# Substitutions in a Minibinder Against a FecR Domain-Containing Protein

The target was a FecR protein domain-containing protein from Pseudomonadota, possibly only one domain of the full protein.

Target sequence: MSSVAMVVAVLACAASGAQAQENRFAGIMKVVRGDVQVQRQEQKLPAQVGDKLYSGDRIVTAADAAAGITLRDDTLMSLGPKTSFVLEDFKFNESSGDGNIAVRVAKGTLRYVSGLIGKHAPERQQVATPTATIGIRGTDFIVEVGDE

Starting binder, 87 residues: ERKYYGEEELKEVIKNLKDGDNVEVEFSDEDGNKVEIEIKKENGKVVAFIYSEDEDSEELIERARKLLKKYLGSDIAIAIFFKDIFQ

Folding the sequences together gives this model.
Amino acid sequence: MSSVAMVVAVLACAASGAQAQENRFAGIMKVVRGDVQVQRQEQKLPAQVGDKLYSGDRIVTAADAAAGITLRDDTLMSLGPKTSFVLEDFKFNESSGDGNIAVRVAKGTLRYVSGLIGKHAPERQQVATPTATIGIRGTDFIVEVGDE
Amino acid sequence: ERKYYGEEELKEVIKNLKDGDNVEVEFSDEDGNKVEIEIKKENGKVVAFIYSEDEDSEELIERARKLLKKYLGSDIAIAIFFKDIFQ
């Protein structure tokens, strides 16, 4: 009796392990040119096209590098050379269209084209820089910090 | 040599920029292209904005960006917004 019950519990735990994919990705790396690095939880990983990106990820581009990212709400982001960028928060409910986007540009260049979250509720988007948080006025813009 | 208008006003506005200021300057070229430059200073921090009607102003935008860095410092944040064309 105990052995049968323990086997059932183990199978249930295995099924729960298969459901451990509860962390939803925020977006996908669509373009990688040159040296692009994703820094996640103290790990530094070379970026590859098709890589999933998560809230908390830092993306760093070298001097001759660029990256293109599409978030789950169809927001498009392009990172230019010498960029340090953090995807601080991304939440998106595909059923309701509700969500939140917070990103930070510590240096470098970001081209940002709003997707569903920003087109529906522009105030749910935030782009932070070392000197200010940028008030979003429109759906296609460039933010540049430092450099040159 | 291409002629630009508004640089002297931009320099003067920046020279007199004080905490709490939000100032706007029109910057243009001899071909009639125009951008609006907005500069905000709050809590000792400065951010600049360039508002453009379209991509035809690329050279004008580049000139404006260089002037802002020259007069405000190379480490400022500059946001460039294109005319919103939601149809």
């Amino acid at each position: 009796m105990s052995s049968v019950a323990m086997v059932v519990a183990v199978l249930a735990c295995a099924a729960s392990g298969a459901q451990a994919q509860e962390n939803r990705f925020a977006g996908i790396m669509k373009v990688v040119r040159g040296d692009v690095q994703v820094q996640r939880q103290e790990q530094k990983l070379p970026a590859q096209v098709g890589d999933k990106l998560y809230s908390g990820d830092r993306i760093v581009t070298a001097a001759d590098a660029a990256a293109g990212i599409t978030l789950r709400d169809d927001t498009l982001m392009s990172l230019g050379p010498k960029t340090s960028f953090v995807l601080e928060d991304f939440k998106f409910n595909e059923s309701s269209g509700d969500g939140n986007i917070a990103v930070r540009v510590a240096k470098g260049t970001l081209r940002y084209v709003s997707g569903l979250i920003g087109k529906h509720a522009p105030e749910r988007q935030q782009v932070a820089t070392p000197t200010a948080t940028i008030g979003i006025r429109g759906t296609d813009f460039i933010v540049e910090v430092g450099d040159e | 040599e291409r002629k630009y208008y508004g640089e002297e006003e931009l320099k003067e506005v920046i020279k007199n920029l004080k905490d709490g200021d939000n100032v706007e300057v029109e910057f243009s070229d001899e071909d009639g292209n125009k951008v609006e430059i907005e500069i905000k200073k709050e809590n000792g921090k400065v951010v600049a904005f360039i508002y453009s009607e379209d991509e035809d102003s690329e050279e004008l935008i580049e000139r404006a960006r260089k002037l802002l860095k020259k007069y405000l410092g190379s480490d400022i944040a500059i946001a460039i917004f294109f005319k919103d064309i939601f149809q």

All structures and effects described here were computed, the effects from interface scores, and nothing was measured by experiment.

## 1. S74G

The first mutant replaced the binder's S74 with glycine. S74 sat in the loop just before strand 4, where it made only loose contact with the target's G146 and D147. The substitution removed a small polar side chain and left a more flexible backbone.

With the starting design as the reference, S74G was predicted to keep affinity for the target at baseline, so serine stayed. In the model, G74 formed a backbone-to-backbone hydrogen bond with the target's D147. That gain was perhaps offset by the cost of holding a flexible glycine in place, though the contacts alone cannot show this.

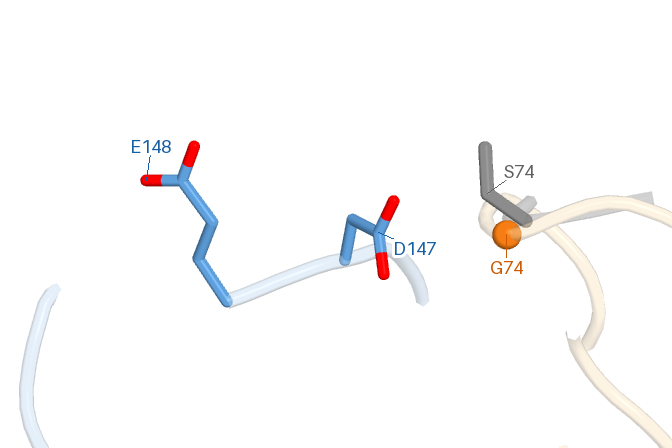
Close-up of S74G beside target residues D147 and E148, with the old side chain in gray, the new one in orange and the target's residues in blue. Only one of the repeated predictions is pictured each time, with dashes for its possible hydrogen bonds; the description keeps to bonds found in a majority of the models.

## 2. A77V

This mutant exchanged A77 for valine. A77 lay at the beginning of the binder's strand 4, and its small methyl side chain rested against the target's T129. Valine is also nonpolar but bulkier, so the substitution tested whether there was room for more side chain here.

The predicted verdict on A77V was improved binding, and V77 was carried into the reference. The new side chain touched T129, T131 and V145 of the target. Two contacts elsewhere disappeared from the model: the binder's V47 with A132, and its A79 with I134. The larger nonpolar surface of valine probably outweighed those losses.

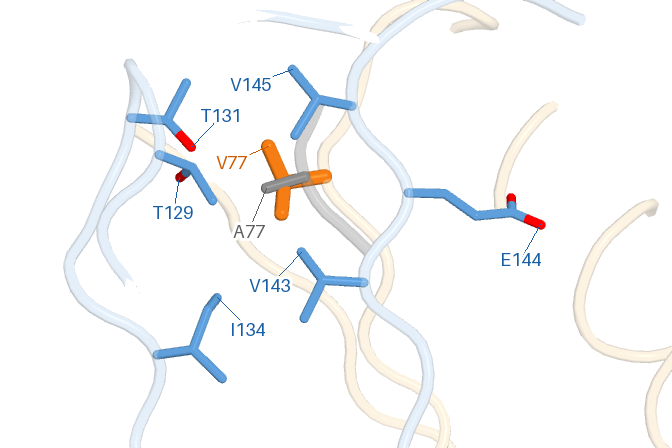
Close-up of A77V with the surrounding target residues T129, T131, I134, V143, E144 and V145.

## 3. Y4F

Here Y4, in a loop near the start of the binder, became phenylalanine. Y4 had no steady contact with the target. The two side chains are both aromatic and differ by a single hydroxyl group, so the substitution changed polarity far more than size.

Once Y4F was introduced, the interaction between binder and target was predicted to strengthen, and F4 joined V77 in the reference. The contacts do not explain why. F4 did not reach the target either, and the one change recorded at the interface was a loss, that of V77's contact with T131. Any benefit may have come from within the binder itself, but that is only a guess.

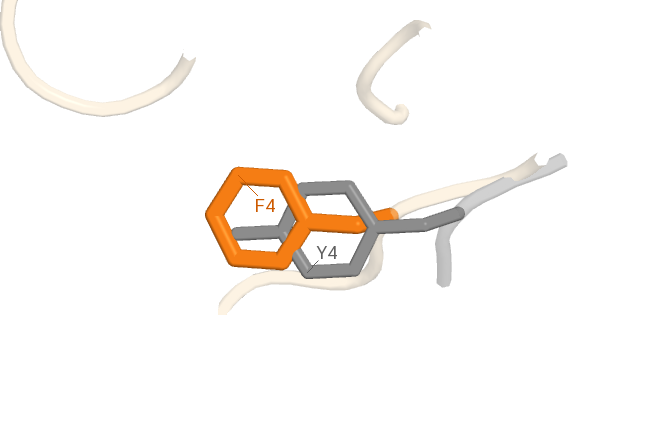
Close-up of Y4F, where no target residue is near enough to be drawn.

## 4. S74P

This mutant returned to loop position 74, this time with proline. In the current reference, S74 only came near the target's G146. Proline has a ring that stiffens the backbone, and it lacks the backbone N–H group that other residues can offer to a hydrogen bond.

Swapped into the reference, the S74P change was predicted to impair binding to the target, and it was dropped. P74 sat loosely near G146 and D147, and V77 regained its contact with T131, so the listed contacts looked no poorer than before. Proline's rigidity is a plausible reason for the decline, since flexible glycine had been tolerated at the same position.

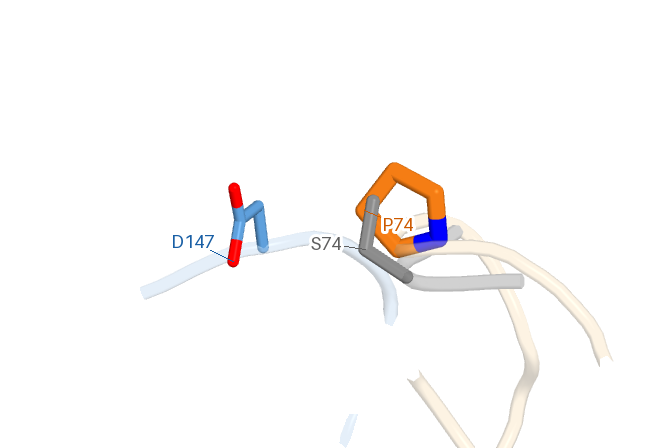
Close-up of S74P beside the target's D147.

## 5. E55P

Proline was tried again, now in place of E55. This residue sat in the loop between strand 3 and helix 2 of the binder and had no steady contact with the target. The substitution removed a negative charge and stiffened the loop at the same time.

Relative to the reference, E55P was predicted to lower affinity for the target, and E55 was kept. P55 made no steady target contact either, so the interface offers no direct explanation. The rigid ring may have disturbed the loop, although the loss of charge cannot be separated from that effect.

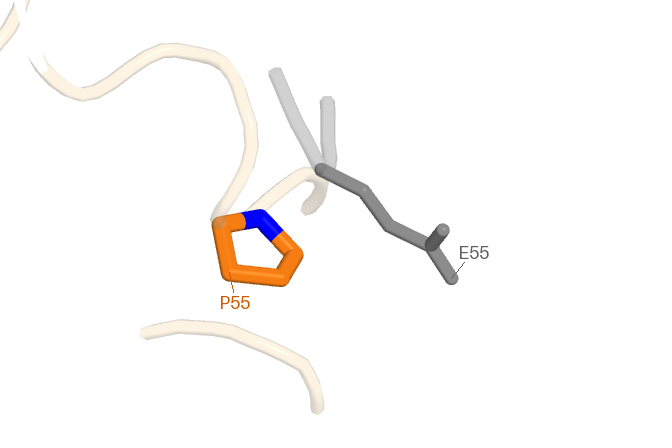
Close-up of E55P, where no target residue is near enough to be drawn.

## 6. I80V

This substitution shortened I80 to valine. I80 lay in the middle of strand 4, where its backbone formed a hydrogen bond with the backbone of the target's I142. Valine has a similar shape and is just as nonpolar, but it is smaller by one carbon.

The predicted verdict on I80V was strongly reduced binding, and isoleucine was retained. The backbone hydrogen bond to I142 survived, and V77 again touched T131, so the listed contacts do not account for so large a drop. The likeliest inference is that the missing carbon left space poorly filled around position 80.

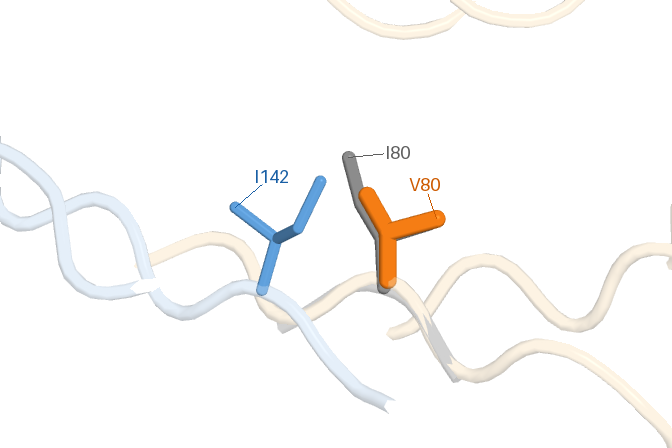
Close-up of I80V beside the target's I142.

## 7. I80Y

The same position was then tested in the other direction, with I80 replaced by tyrosine. The reference residue still contributed its backbone hydrogen bond to the target's I142. Tyrosine is much larger, aromatic, and has a hydroxyl group at its tip.

Once I80Y was introduced, the interaction between binder and target was predicted to weaken greatly, and the mutant was set aside. Y80 kept the backbone bond, lay against I142 and added a hydrogen bond to E144, while the binder's F49 gained contact with I134. Meanwhile, the neighboring F82 lost its contacts with R111 and F141. Tyrosine's bulk may have displaced F82, which would make the new contacts a poor exchange.

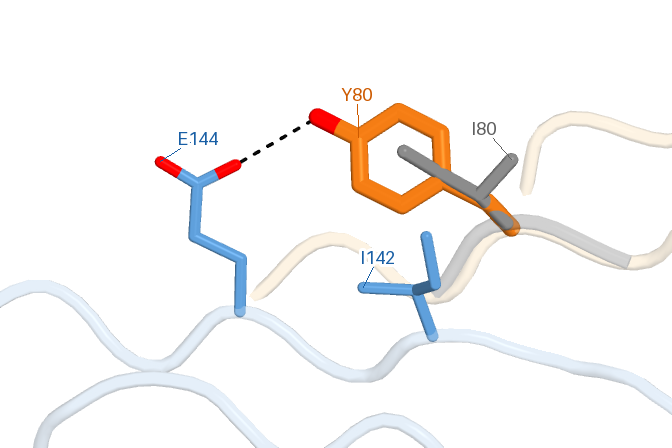
Close-up of I80Y beside target residues I142 and E144.

## 8. E24S

This mutant changed E24, on the binder's strand 1, to serine. E24 had no steady contact with the target. The substitution replaced a charged side chain with a smaller, neutral one that was still polar.

Swapped into the reference, the E24S change was not predicted to alter binding to the target, and glutamate stayed. S24 made no steady target contact either. The result fits a position too remote from the interface for its charge to matter much.

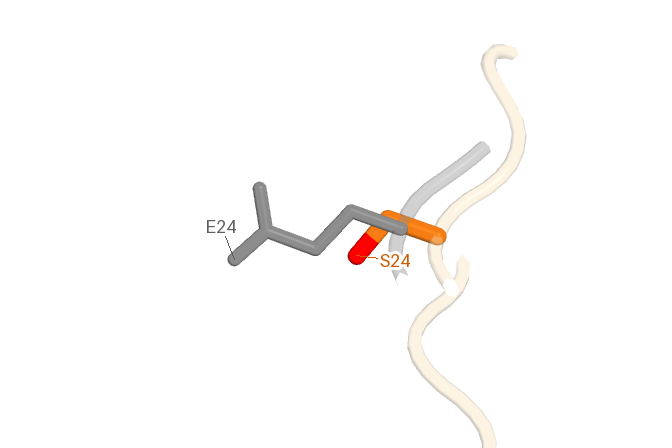
Close-up of E24S, where no target residue is near enough to be drawn.

## 9. F82I

F82, near the end of strand 4, was replaced by isoleucine. In the reference, its aromatic side chain lay against four target residues, R111, D140, F141 and I142, and its backbone formed a hydrogen bond with the backbone of D140. Isoleucine is nonpolar too, but it is smaller and has no ring.

Relative to the reference, F82I was predicted to lower affinity for the target by a wide margin, and phenylalanine was kept. I82 retained only a loose approach to D140, and the backbone hydrogen bond was gone. The smaller side chain probably could not cover the surface that the aromatic ring had covered.

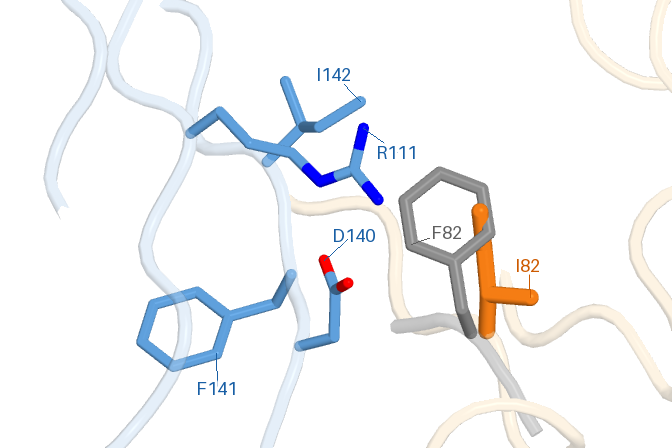
Close-up of F82I beside target residues R111, D140, F141 and I142.

## 10. E1D

This mutant changed the binder's first residue, E1, to aspartate. E1 lay in a loop with no steady contact with the target. The substitution kept the negative charge and shortened the side chain by one carbon.

The predicted verdict on E1D was unchanged binding, so the reference stayed as it was. D1 made no steady target contact. A small change that preserved charge, at a site away from the interface, would be expected to matter little.

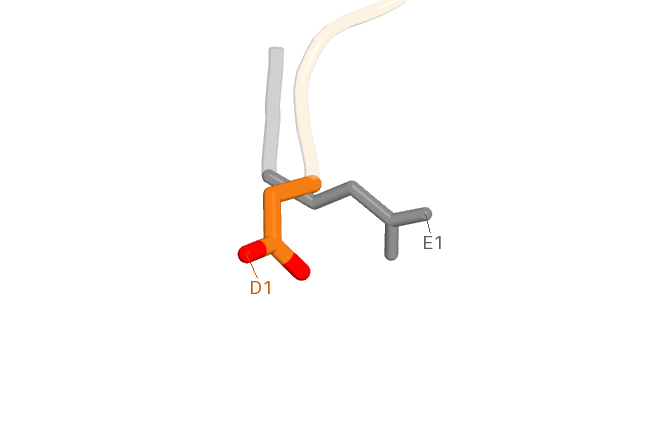
Close-up of E1D, where no target residue is near enough to be drawn.

## 11. F82Y

Position 82 was revisited with tyrosine, which keeps the aromatic ring and adds a hydroxyl group. The reference F82 still lay against R111, D140, F141 and I142 and held its backbone hydrogen bond to D140.

Once F82Y was introduced, the interaction between binder and target was predicted to weaken greatly, and F82 remained. Y82 kept the backbone bond and its contacts with D140 and I142 but lost those with R111 and F141. S74 gained a contact with the target's E148. An aromatic ring was evidently not sufficient in the model; the added polar group probably suited these surroundings poorly.

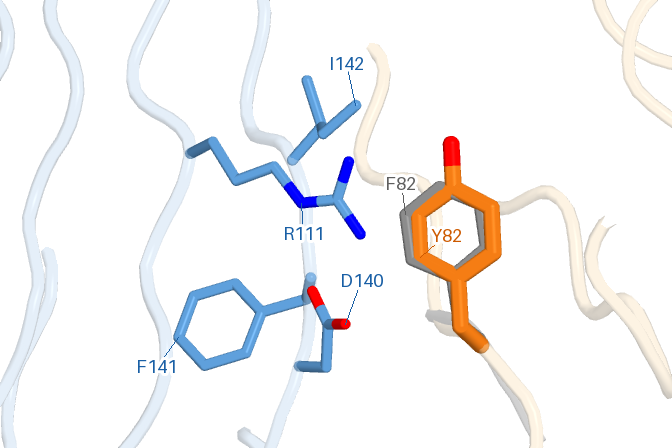
Close-up of F82Y beside target residues R111, D140, F141 and I142.

## 12. R65K

This mutant replaced R65, on helix 2, with lysine. R65 formed a salt bridge with the target's E144. Both side chains are long and positively charged, but arginine carries its charge on a broader group.

Swapped into the reference, the R65K change was predicted to impair binding to the target, and arginine was retained. K65 preserved the salt bridge and also lay against E144, while I80 gained contact with I142. However, F82 lost its contacts with R111 and F141. Charge alone therefore did not maintain the prediction, and the lost F82 contacts may be part of the reason.

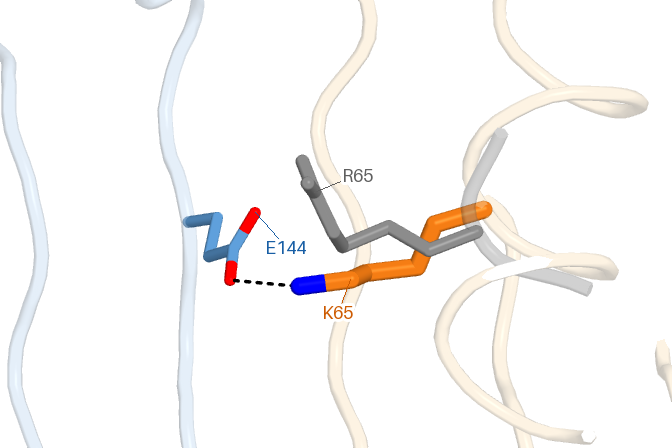
Close-up of R65K beside the target's E144.

## 13. K45F

K45, on strand 3, was exchanged for phenylalanine. The lysine side chain lay along the target's T131. The substitution replaced a long, positively charged side chain with a nonpolar aromatic one.

Relative to the reference, K45F was predicted to lower affinity for the target, and K45 was kept. F45 touched the same residue, T131, so the contact list does not separate the two. Perhaps the lost charge mattered, or perhaps the exposed aromatic surface did; the model does not settle which.

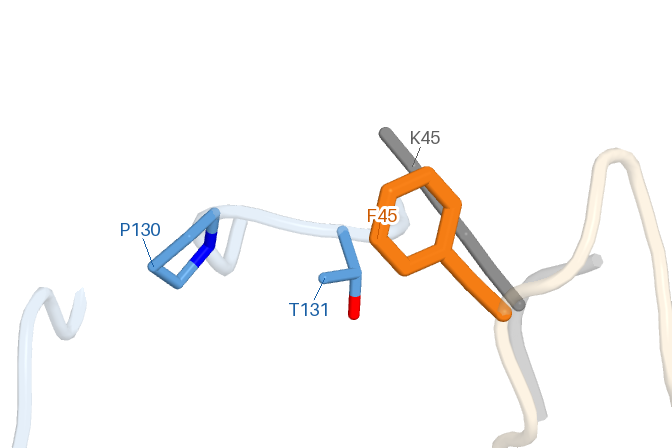
Close-up of K45F beside target residues P130 and T131.

## 14. K69N

This substitution put asparagine in place of K69. On helix 2, K69 joined R65 in forming salt bridges with the target's E144. Asparagine is polar but uncharged, and considerably shorter than lysine.

The predicted verdict on K69N was strongly reduced binding, and lysine stayed in the reference. N69 had no steady contact with the target. The loss of a positive charge opposite the negative E144 is the most direct explanation, even though R65 was still present.

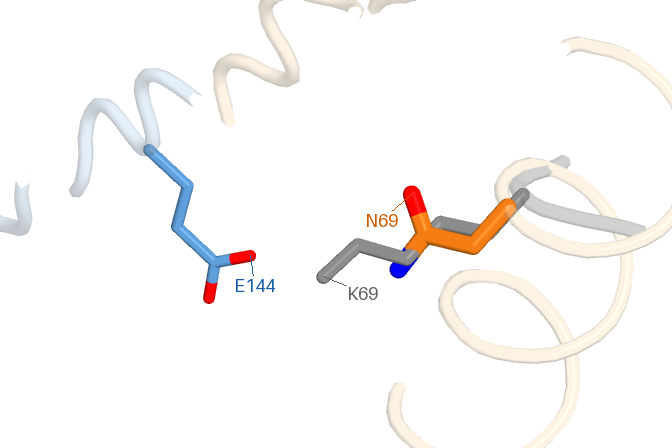
Close-up of K69N beside the target's E144.

## 15. F81L

F81, on strand 4, became leucine. Its aromatic side chain lay against the target's I134, I136, R137 and F141, a mostly nonpolar patch. Leucine is also nonpolar, but it is smaller and lacks the ring.

Once F81L was introduced, the interaction between binder and target was predicted to weaken greatly, and phenylalanine was retained. L81 touched only F141, and the binder's Y51 lost its contact with R137. The smaller side chain probably left much of the patch uncovered.

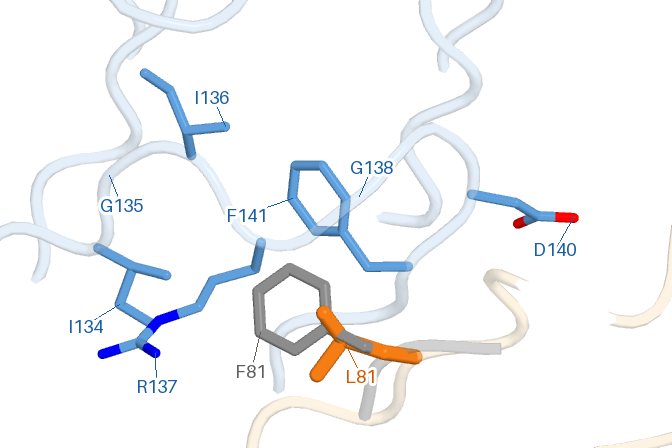
Close-up of F81L with the surrounding target residues I134, G135, I136, R137, G138, D140 and F141.

## 16. A79S

This mutant changed A79, also on strand 4, to serine. A79 came only loosely near the target's I134, I142 and V143, all nonpolar. Serine is nearly as small as alanine but carries a polar hydroxyl group.

Swapped into the reference, the A79S change was predicted to impair binding to the target severely, and alanine was kept. S79 stayed near the same three residues. Elsewhere, S74 gained a hydrogen bond to E148, and D84 gained contact with T139. The likely cost was placing a polar group among nonpolar neighbors, which the added contacts did not repay.

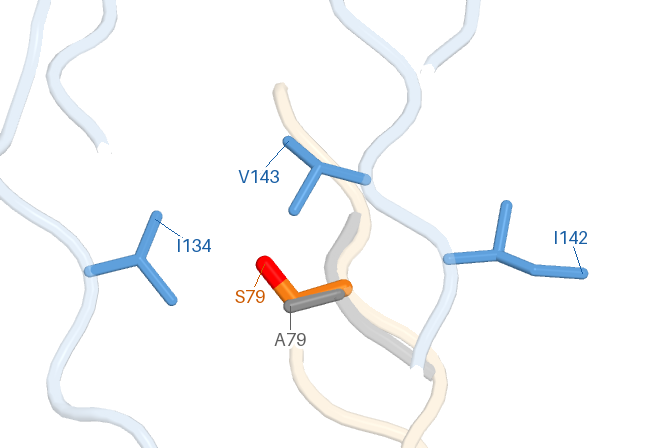
Close-up of A79S beside target residues I134, I142 and V143.

## 17. V77D

The last mutant returned to position 77 and replaced V77 with aspartate. In the reference, valine lay against the target's T129 and V145. Aspartate is similar in size but negatively charged, so the substitution exchanged nonpolar contact for the chance of hydrogen bonding.

Relative to the reference, V77D was predicted to raise affinity for the target, and D77 was carried forward. Its side chain formed hydrogen bonds with T129, T131 and the backbone of G146 while still touching T129. S74 also gained a backbone-to-backbone hydrogen bond with D147. The new hydrogen bonds probably more than repaid the lost contact with V145.

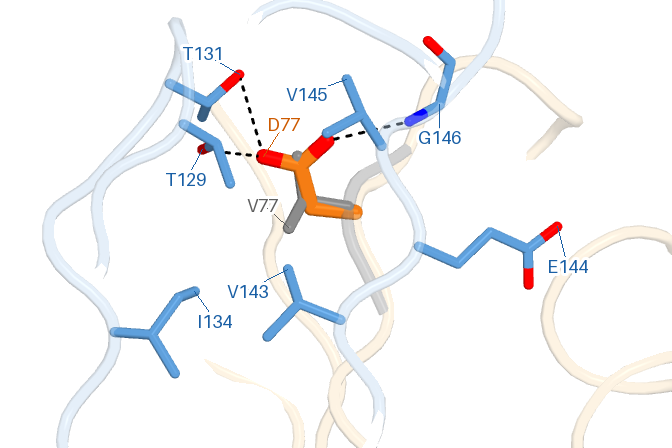
Close-up of V77D with the surrounding target residues T129, T131, I134, V143, E144, V145 and G146.

## The final design

The best design overall was the mutant carrying Y4F and A77D relative to the start, with aspartate reached by way of valine. It was predicted to bind far better than the starting design.

Final binder: ERKFYGEEELKEVIKNLKDGDNVEVEFSDEDGNKVEIEIKKENGKVVAFIYSEDEDSEELIERARKLLKKYLGSDIDIAIFFKDIFQ

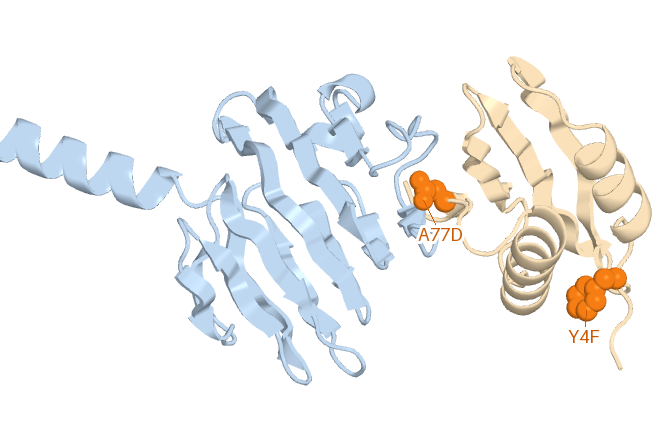
The whole final complex, with the target in pale blue, the binder in pale orange, and the side chains that differ from the start as orange spheres.

## What this target wants from a binder

The predictions favor a binder whose strand 4 carries much of the interface. There, the backbones of I78, I80 and F82 form hydrogen bonds with the target's E144, I142 and D140. Side chains then decide how well the strand fits. Positions 81 and 82 favor phenylalanine: leucine at 81, and isoleucine or tyrosine at 82, were all predicted to be much worse. Position 80 favors isoleucine over both smaller valine and larger tyrosine, and position 79 favors alanine over polar serine.

Position 77, facing T129 and T131, is different. Valine was predicted to be better than alanine, and aspartate better still, so a small side chain able to form hydrogen bonds seems to suit this spot best.

On helix 2, the negative E144 favors positive partners. K69 should keep its charge, and R65 was preferred to lysine even though lysine preserved the salt bridge. On strand 3, K45 was preferred to phenylalanine, for reasons the contacts leave open.

Among the loops, position 74 accepted serine or glycine but not proline, and proline was also unfavorable at 55. Positions 1 and 24, away from the target, tolerated the changes tried. Y4F shows that a distant residue can still shift a prediction, and its benefit remains unexplained.

The predictions therefore advise against trimming or adding polar groups to the nonpolar side chains at 79 to 82, removing the positive charge at 69, or stiffening the loops at 55 and 74 with proline.